# Mutating an antibody Fv against a head-tail adaptor protein

Target, head-tail adaptor protein: MKAGLLREILEFREEVKSQDRNGFVSNRYETVLTCKASRRKMSAVADKSGVNAMEQFIGSIIVFQVRNYPAIKENQRVVYRGVEYAIKMIDPQRDNTLVITLEKLNT

Starting Fv, numbered sequentially along each chain: VH: QVQLQESGPGLVKPSQTLSLTCSFSGFLSPISAVPAGWIRQPSGKGLEWLAYIDADDDKLYNPSLKSRLTISKDTSKNQVSLKITSVTAADTAVYFCARTIQLASDYWGQGTLVTVSS VL: DIQMTQSTSSLSASVGDRVTITCRASQRIDGELAWYQQKPGKAVKLLIYYASTLQSGVPSRFSGSGSGTDYTLTISSLQQEDFATYFCQQYHNDTFTFGQGTKLEIK

Folding the sequences together gives this model.
């Protein structure tokens, strides 16, 4: 991993459920990890077939590589540059990193 | 209930080392998972950012003070510490610790006053 | 070195007024800017980060806008609890500087 590629900041948030005295459940997201990340191109995920010469970037999908932090779980949300994303896939790598596929949440 | 609590000496003599500790409690994340830093405010003046330490133990210092600053964390105590060597009257300020998200500081302590006086 | 200028040091307003506070950077900062509220005896609060993203728990009457070098914080209908000092902070390219603050006082 090149040092210059770890310029992005991801904030991982986890849902915390609470119930007030009236029985109403409220959902809050609390930050559980803030870490450096490198943005990945889709060709690195899609295999090295060579047929896909253009890297495809579905407008609502982005991919990052991060260190293998134990705090990262699939049910979390990620904030990147102020925008909220759902985690769609977590792919462990042989070098003990994770490749995380994110989908922008609808506004 | 989330809380950041600064602890410091109150009064320090010139040329001594100023040591500050910040304790984190009530957060879902331990200090090892979220960046933290220190900011100071001299009386009647603006805020000055001092230092930052992230989840990978990487550190960033205010360049004008870098030779005098040391930030560290103690994950077993959930604490972040700052040392400032060779203090002068210019180091008299209220010192805040803060947690950061995306490099903005989302929770601040109440601050602790440090006075440098002979 | 990136300097942040809040041209107004003190601003008087009445409850219900629309208030705009400005902040100018000495160079482009790509929206990497936060707004904070400071009251005597209370912890500093983050209001806005990434220029326009509202922090969780902050009332919707607060909003941020701007790009390049010019940024604004707007309070759409001033409330009694909003009288405070407001600071901007840039965090572009691993540098961190604050504006000098704008004190919002009761007219």

Structures and binding effects alike were computed with a model, not measured.

## 1. VH D54W, VH Q102L and VL Y50D

With VH D54W, VH Q102L and VL Y50D, predicted affinity was far lower than for the starting Fv, which remained the incumbent. VH Asp54 had formed a salt bridge with target Lys36, VH Gln102 had hydrogen-bonded to the backbone of target Val79, and VL Tyr50 had rested against target Arg81. The model could not place the mutant reliably, so the loss could not be traced to one mutation.

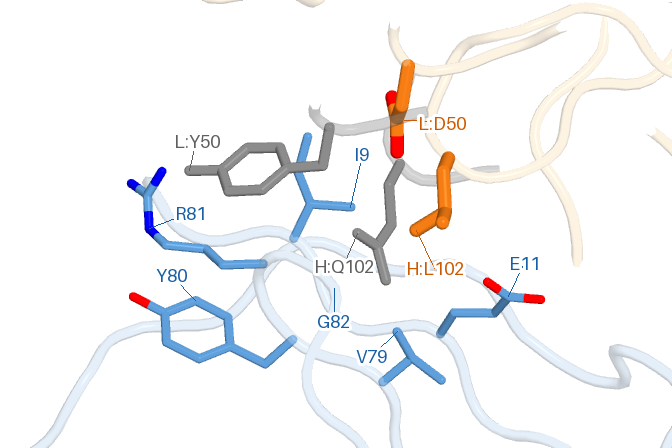
VH Q102L and VL Y50D near target Val79 and Arg81, with old side chains gray, new ones orange and target residues blue. Only one of the repeated predictions is pictured each time, with dashes for its possible hydrogen bonds; the text counts only contacts that most of the models share.

## 2. VH Q102L

On its own, VH Q102L in CDR-H3 scored below the incumbent. Leucine touched target Ile9 and Thr34 but gave up the contact and backbone hydrogen bond with target Val79. Its nonpolar side chain apparently could not make up for glutamine's amide.

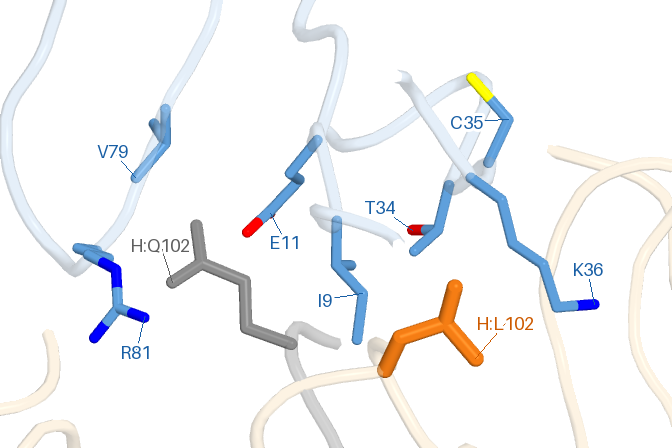
VH Q102L among target Ile9, Thr34 and Val79.

## 3. VL T53P

VL T53P left predicted affinity about the same and was not kept. Threonine and proline both lay against target Gly82, suggesting that this CDR-L2 contact tolerated a change of shape.

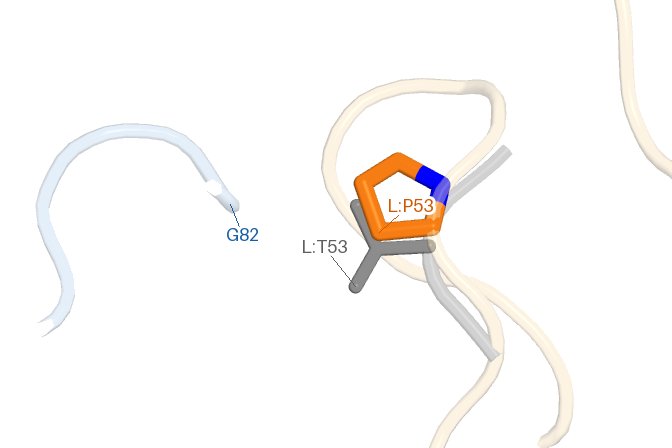
VL T53P beside target Gly82.

## 4. VH D56W, D58R and Q102V

Together, VH D56W, D58R and Q102V were expected to hurt binding severely. In CDR-H2, VH Asp56 had paired with target Arg67 and hydrogen-bonded to target Tyr69, while VH Asp58 had paired with target Lys36. No dependable complex emerged. Removing two acids and adding a positive charge probably suited this basic patch poorly, though VH Gln102 was lost as well.

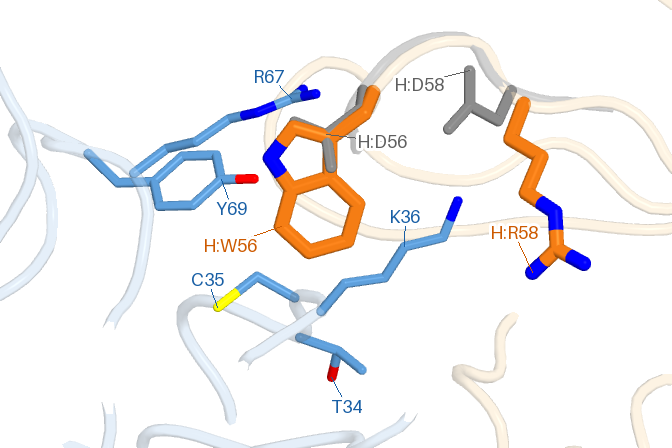
VH D56W and D58R laid onto the earlier design's pose, near target Lys36, Arg67 and Tyr69.

## 5. VH P35A

VH P35A gave higher predicted affinity, and this design became the incumbent. The CDR-H1 proline had touched target Thr34, whereas alanine made no lasting contact. Meanwhile, VH Gln102 exchanged its hydrogen bond to the target Val79 backbone for one to target Glu11. Removing the rigid proline may have let the loops settle differently.

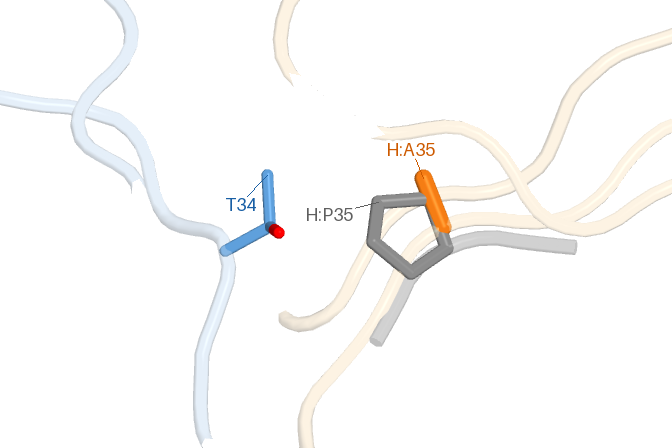
VH P35A beside target Thr34.

## 6. VH D56E

The VH D56E design scored level with the incumbent and was set aside. By now, VH Asp56 formed salt bridges with target Lys36 and Arg67. The longer glutamate lost these but stayed against both residues, hydrogen-bonded to the target Lys36 backbone and kept the bond to target Tyr69. The exchange appeared roughly even.

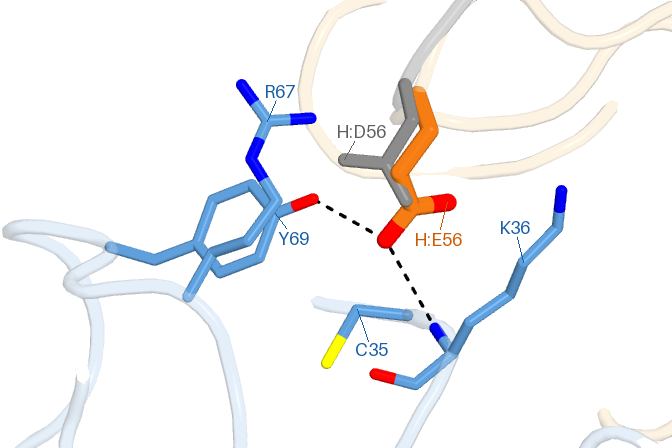
VH D56E with target Cys35, Lys36, Arg67 and Tyr69.

## 7. VH T100L

VH T100L was expected neither to help nor to hurt, so the incumbent stood. Both side chains only grazed target Thr34, which suggested that this CDR-H3 position offered little target surface for leucine to bury.

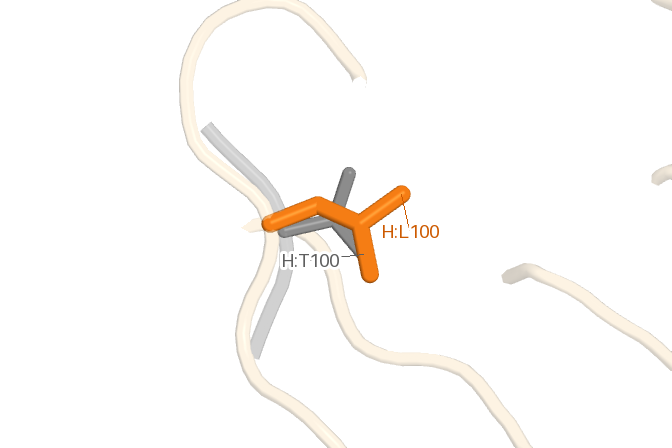
VH T100L, with no target residue close enough to draw.

## 8. VH D54T, VH D56Q and VL Y50T

Combining VH D54T, VH D56Q and VL Y50T put the design far below the incumbent. The mutations neutralized two acids facing target Lys36 and Arg67 and removed the aromatic ring beside target Arg81. Weaker charge attraction was a plausible cause, but the binding geometry was too uncertain to show new contacts.

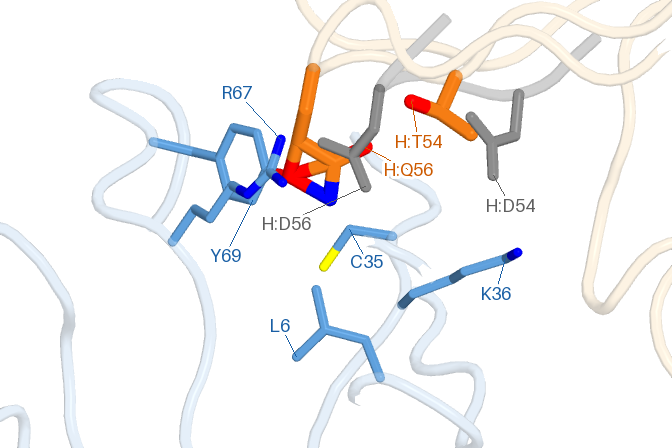
VH D56Q and D54T near target Lys36, Arg67 and Tyr69.

## 9. VH S29A, VH A55S and VL S52K

The design with VH S29A, VH A55S and VL S52K scored above the incumbent, and all three mutations were carried forward. VH Ala29 lost serine's hydrogen bond to the target Thr31 backbone but still touched target Val32. VH Ser55 gained a bond to the backbone of target Thr34, a residue that alanine had only brushed. VL position 52 made no stable contact before or after.

Hydrogen bonds also disappeared between VH Gln102 and the target Gly82 backbone, and between VL Tyr49 and target Arg13. The new hydroxyl at VH Ser55 offered a possible reason for the gain, but no design isolated it.

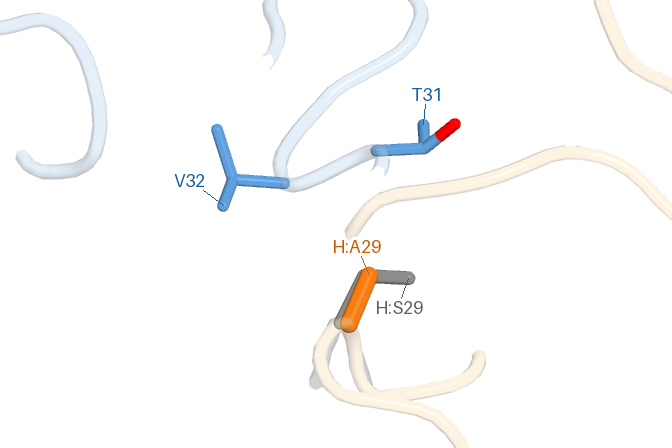
VH S29A beside target Thr31 and Val32.

## 10. VH A29S, VH T100I and VL E32R

Predicted affinity hardly moved with VH A29S, VH T100I and VL E32R, and none was kept. VH Ser29 recovered its bond to the target Thr31 backbone, while VH Ile100 only skimmed target Thr34. In CDR-L1, VL Arg32 replaced a salt bridge to target Arg81 with a nearby like charge, but bonded to the backbone of target Leu6 and Arg7.

VL Asp30 switched from a backbone hydrogen bond to a salt bridge with target Arg81, VH Gln102 lost its bond to that residue's backbone, and VH Tyr52 and Leu60 met target Leu6. Gains and losses may have cancelled.

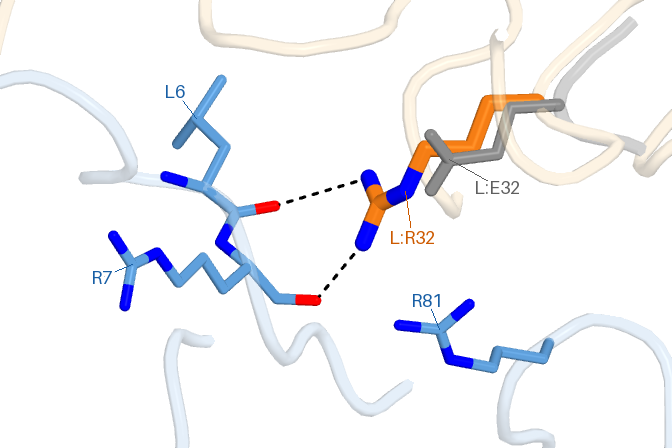
VL E32R with target Leu6, Arg7 and Arg81.

## 11. VH L28T, VH D56N and VL Y49T

VH L28T, VH D56N and VL Y49T together lowered predicted affinity. VH Thr28 hydrogen-bonded to target Glu30 but lost leucine's hydrophobic contact with target Val32. VH Asn56 hydrogen-bonded to target Arg67 and Tyr69 but, being neutral, formed no salt bridges. In the framework, VL Thr49 no longer reached target Gly82. Any of these losses could have outweighed the added packing between VL Glu32 and target Arg81.

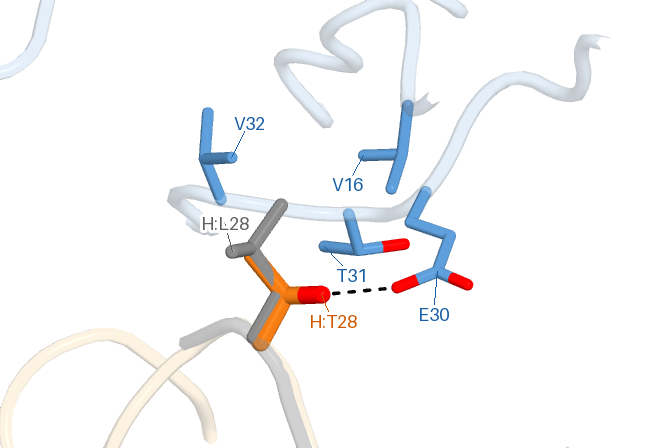
VH L28T near target Glu30 and Val32.

## 12. VH I31V

VH I31V scored about the same as the incumbent and was not adopted. Neither CDR-H1 side chain engaged the target steadily. Elsewhere, VL Tyr49 regained its hydrogen bond to target Arg13, while VH Asp56 lost its salt bridge to target Lys36.

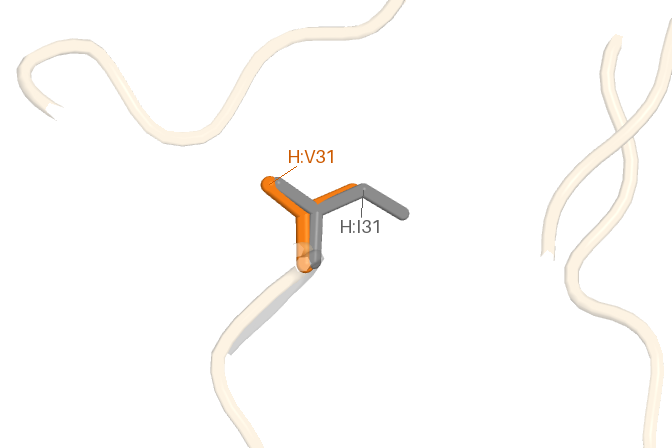
VH I31V, with no target residue within drawing distance.

## 13. VH I31V, VL E32Y and VL Y91F

Joined by VL E32Y and Y91F, VH I31V was part of a set expected to help, and the triple mutant became the incumbent. VH Val31 and VL Phe91, like their predecessors, made no consistent target contact. VL Tyr32 gave up glutamate's salt bridge and only lightly touched target Ile9 and Arg81. That arginine gained a salt bridge with VL Asp30 and a hydrogen bond with VL Tyr50, while losing backbone-mediated bonds with VL Asp30 and VH Gln102.

VL Tyr49 also bonded to target Arg13, but VH I31V alone had produced that bond without benefit. One or both VL mutations therefore probably contributed, perhaps by rearranging the partners of target Arg81.

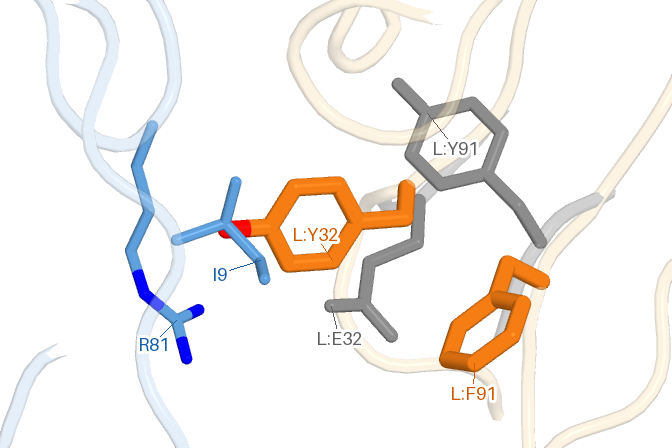
VL E32Y and Y91F with target Ile9 and Arg81.

## 14. VH A33T, I101H and Q102Y

After VH A33T, I101H and Q102Y, predicted affinity was much lower. VH Thr33 kept alanine's contacts with target Leu33 and Thr34 and added a bond to the target Val32 backbone. VH His101 hydrogen-bonded to target Glu11 but lost isoleucine's packing against target Thr31 and Thr34. VH Tyr102 left target Glu11 and Val79 for target Ile9, Tyr80 and Arg81, bonding to the arginine's backbone. The new hydrogen bonds may have been poor compensation for the original fit of CDR-H3.

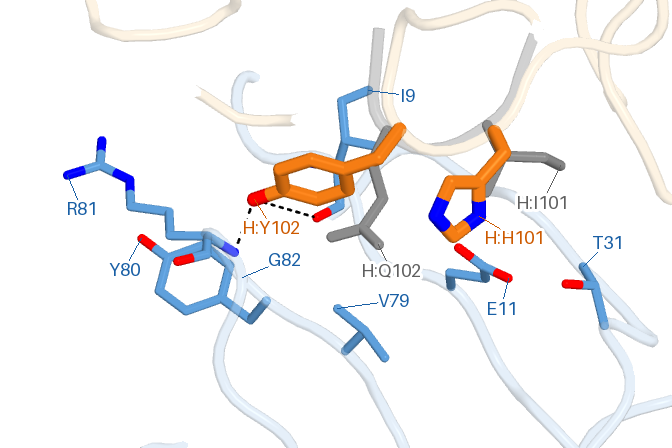
VH Q102Y and I101H near target Glu11, Thr31, Val79 and Arg81.

## 15. VH A29W, VH D56V and VL Y49T

The design carrying VH A29W, VH D56V and VL Y49T scored far below the incumbent. It added a bulky ring where alanine had met target Val32, removed an acid paired with target Lys36 and Arg67, and replaced the tyrosine bonded to target Arg13. Without a trustworthy placement on the target, these possible causes could not be separated.

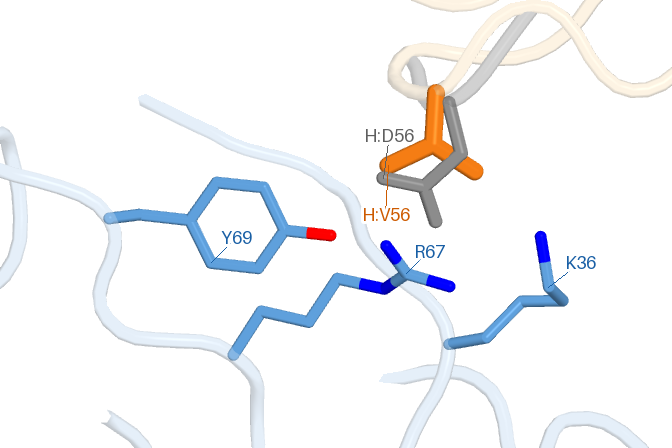
VH D56V laid onto the earlier design's pose, beside target Lys36, Arg67 and Tyr69.

## 16. VH Q102P

VH Q102P was expected to hurt. Proline lay against target Ile9, Leu10, Glu11 and Thr34, but lost glutamine's hydrogen bond to target Glu11 and its contact with target Val79. VH Leu103 parted from target Ile9, and VL Asp30 and Tyr50 lost their bonds to target Arg81. New bonds from the VH Ala35 backbone to target Thr34 and from VL Tyr32 to target Arg81 apparently fell short. As with leucine, a nonpolar residue seemed a poor substitute for the amide.

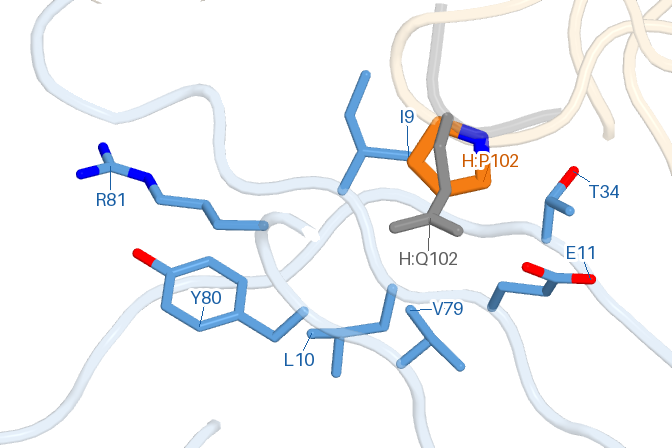
VH Q102P among target Ile9, Leu10, Glu11, Thr34 and Val79.

## 17. VH D56E, VH Q102P and VL T53S

For VH D56E, VH Q102P and VL T53S, predicted affinity was lower than the incumbent's. VH Glu56 retained a salt bridge to target Arg67, and VL Ser53 kept threonine's bond to the target Gly82 backbone, though not its packing. VL Tyr49 shifted from target Arg13 to target Gly82. VH Pro102 again lacked the bond to target Glu11, and VH Leu103 again left target Ile9. Having scored lower alone, the proline was the likeliest cause.

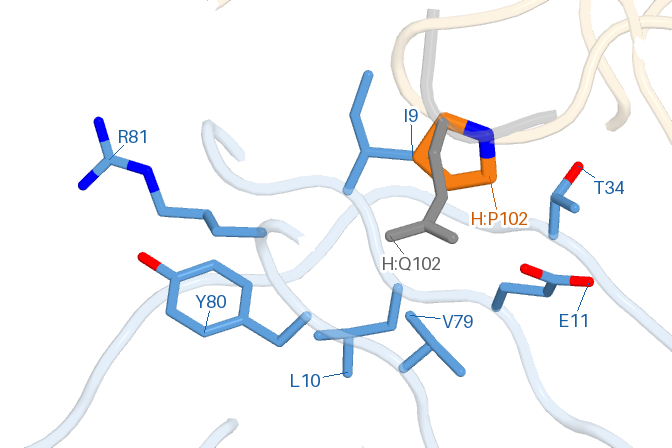
VH Q102P near target Ile9, Glu11, Thr34 and Val79.

## 18. VH D56E

Tried alone on this incumbent, VH D56E left predicted affinity essentially unchanged and was not kept. Glutamate lost the salt bridge to target Arg67 but retained the one to target Lys36, bonded to that lysine's backbone and still hydrogen-bonded to target Tyr69. Either acid seemed to suit the site.

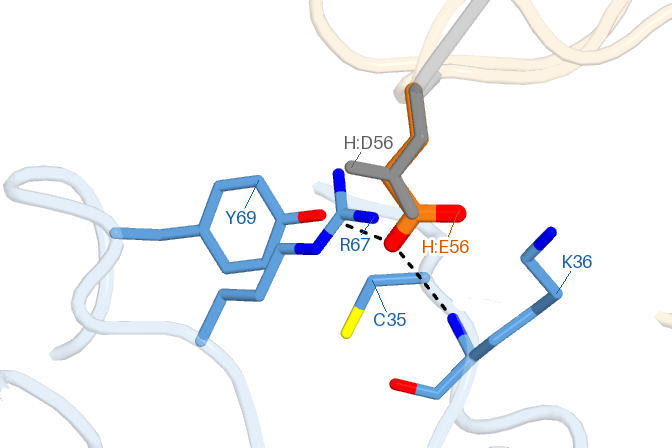
VH D56E beside target Lys36, Arg67 and Tyr69.

## The final design

Design 13 was the best overall, with predicted affinity far higher than that of the starting Fv. It carried VH S29A, I31V, P35A and A55S, and VL E32Y, S52K and Y91F.

Final sequence: VH: QVQLQESGPGLVKPSQTLSLTCSFSGFLAPVSAVAAGWIRQPSGKGLEWLAYIDSDDDKLYNPSLKSRLTISKDTSKNQVSLKITSVTAADTAVYFCARTIQLASDYWGQGTLVTVSS VL: DIQMTQSTSSLSASVGDRVTITCRASQRIDGYLAWYQQKPGKAVKLLIYYAKTLQSGVPSRFSGSGSGTDYTLTISSLQQEDFATYFCQQFHNDTFTFGQGTKLEIK

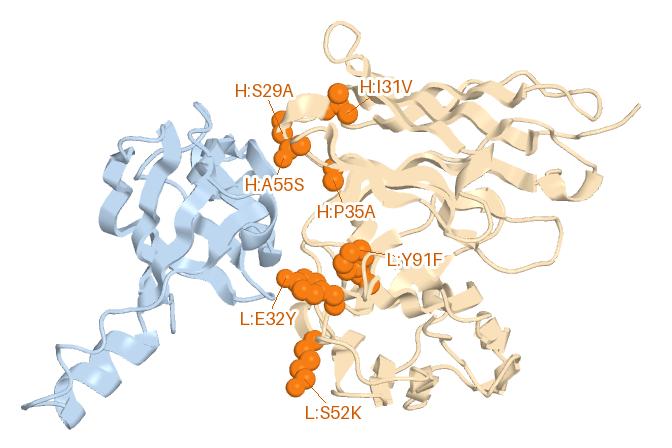
The whole final complex, with the target pale blue, the binder pale orange and side chains that differ from the start as orange spheres.

## What this target wants from a binder

The predictions favored an acidic CDR-H2, with VH Asp54, Asp56 and Asp58 around target Lys36, and VH Asp56 also reaching target Arg67 and Tyr69. Glutamate served about equally at VH position 56. Every design that removed one of these charges scored lower, although each carried other mutations too.

Along the target strand from Glu30 to Thr34, the favored design used nonpolar VH Leu28, Ala29, Ala33, Val34 and Ile101, with hydrogen bonds to the target Thr34 backbone from VH Ser55 and the backbone of VH Ala33. Alanine was preferred to proline at VH position 35. At VH position 102, glutamine, bonded to target Glu11 and resting against target Val79, scored above leucine and proline.

Around target Arg81 and Gly82, the favored arrangement combined an acid at VL Asp30, an aromatic ring at VL Tyr50 and a small polar side chain at VL Thr53, with VL Tyr49 bonded to target Arg13. Overall, the predictions favored preserving the central contacts while varying their neighbors, and argued against stripping charge from CDR-H2 or replacing VH Gln102, even when the substitute made new contacts.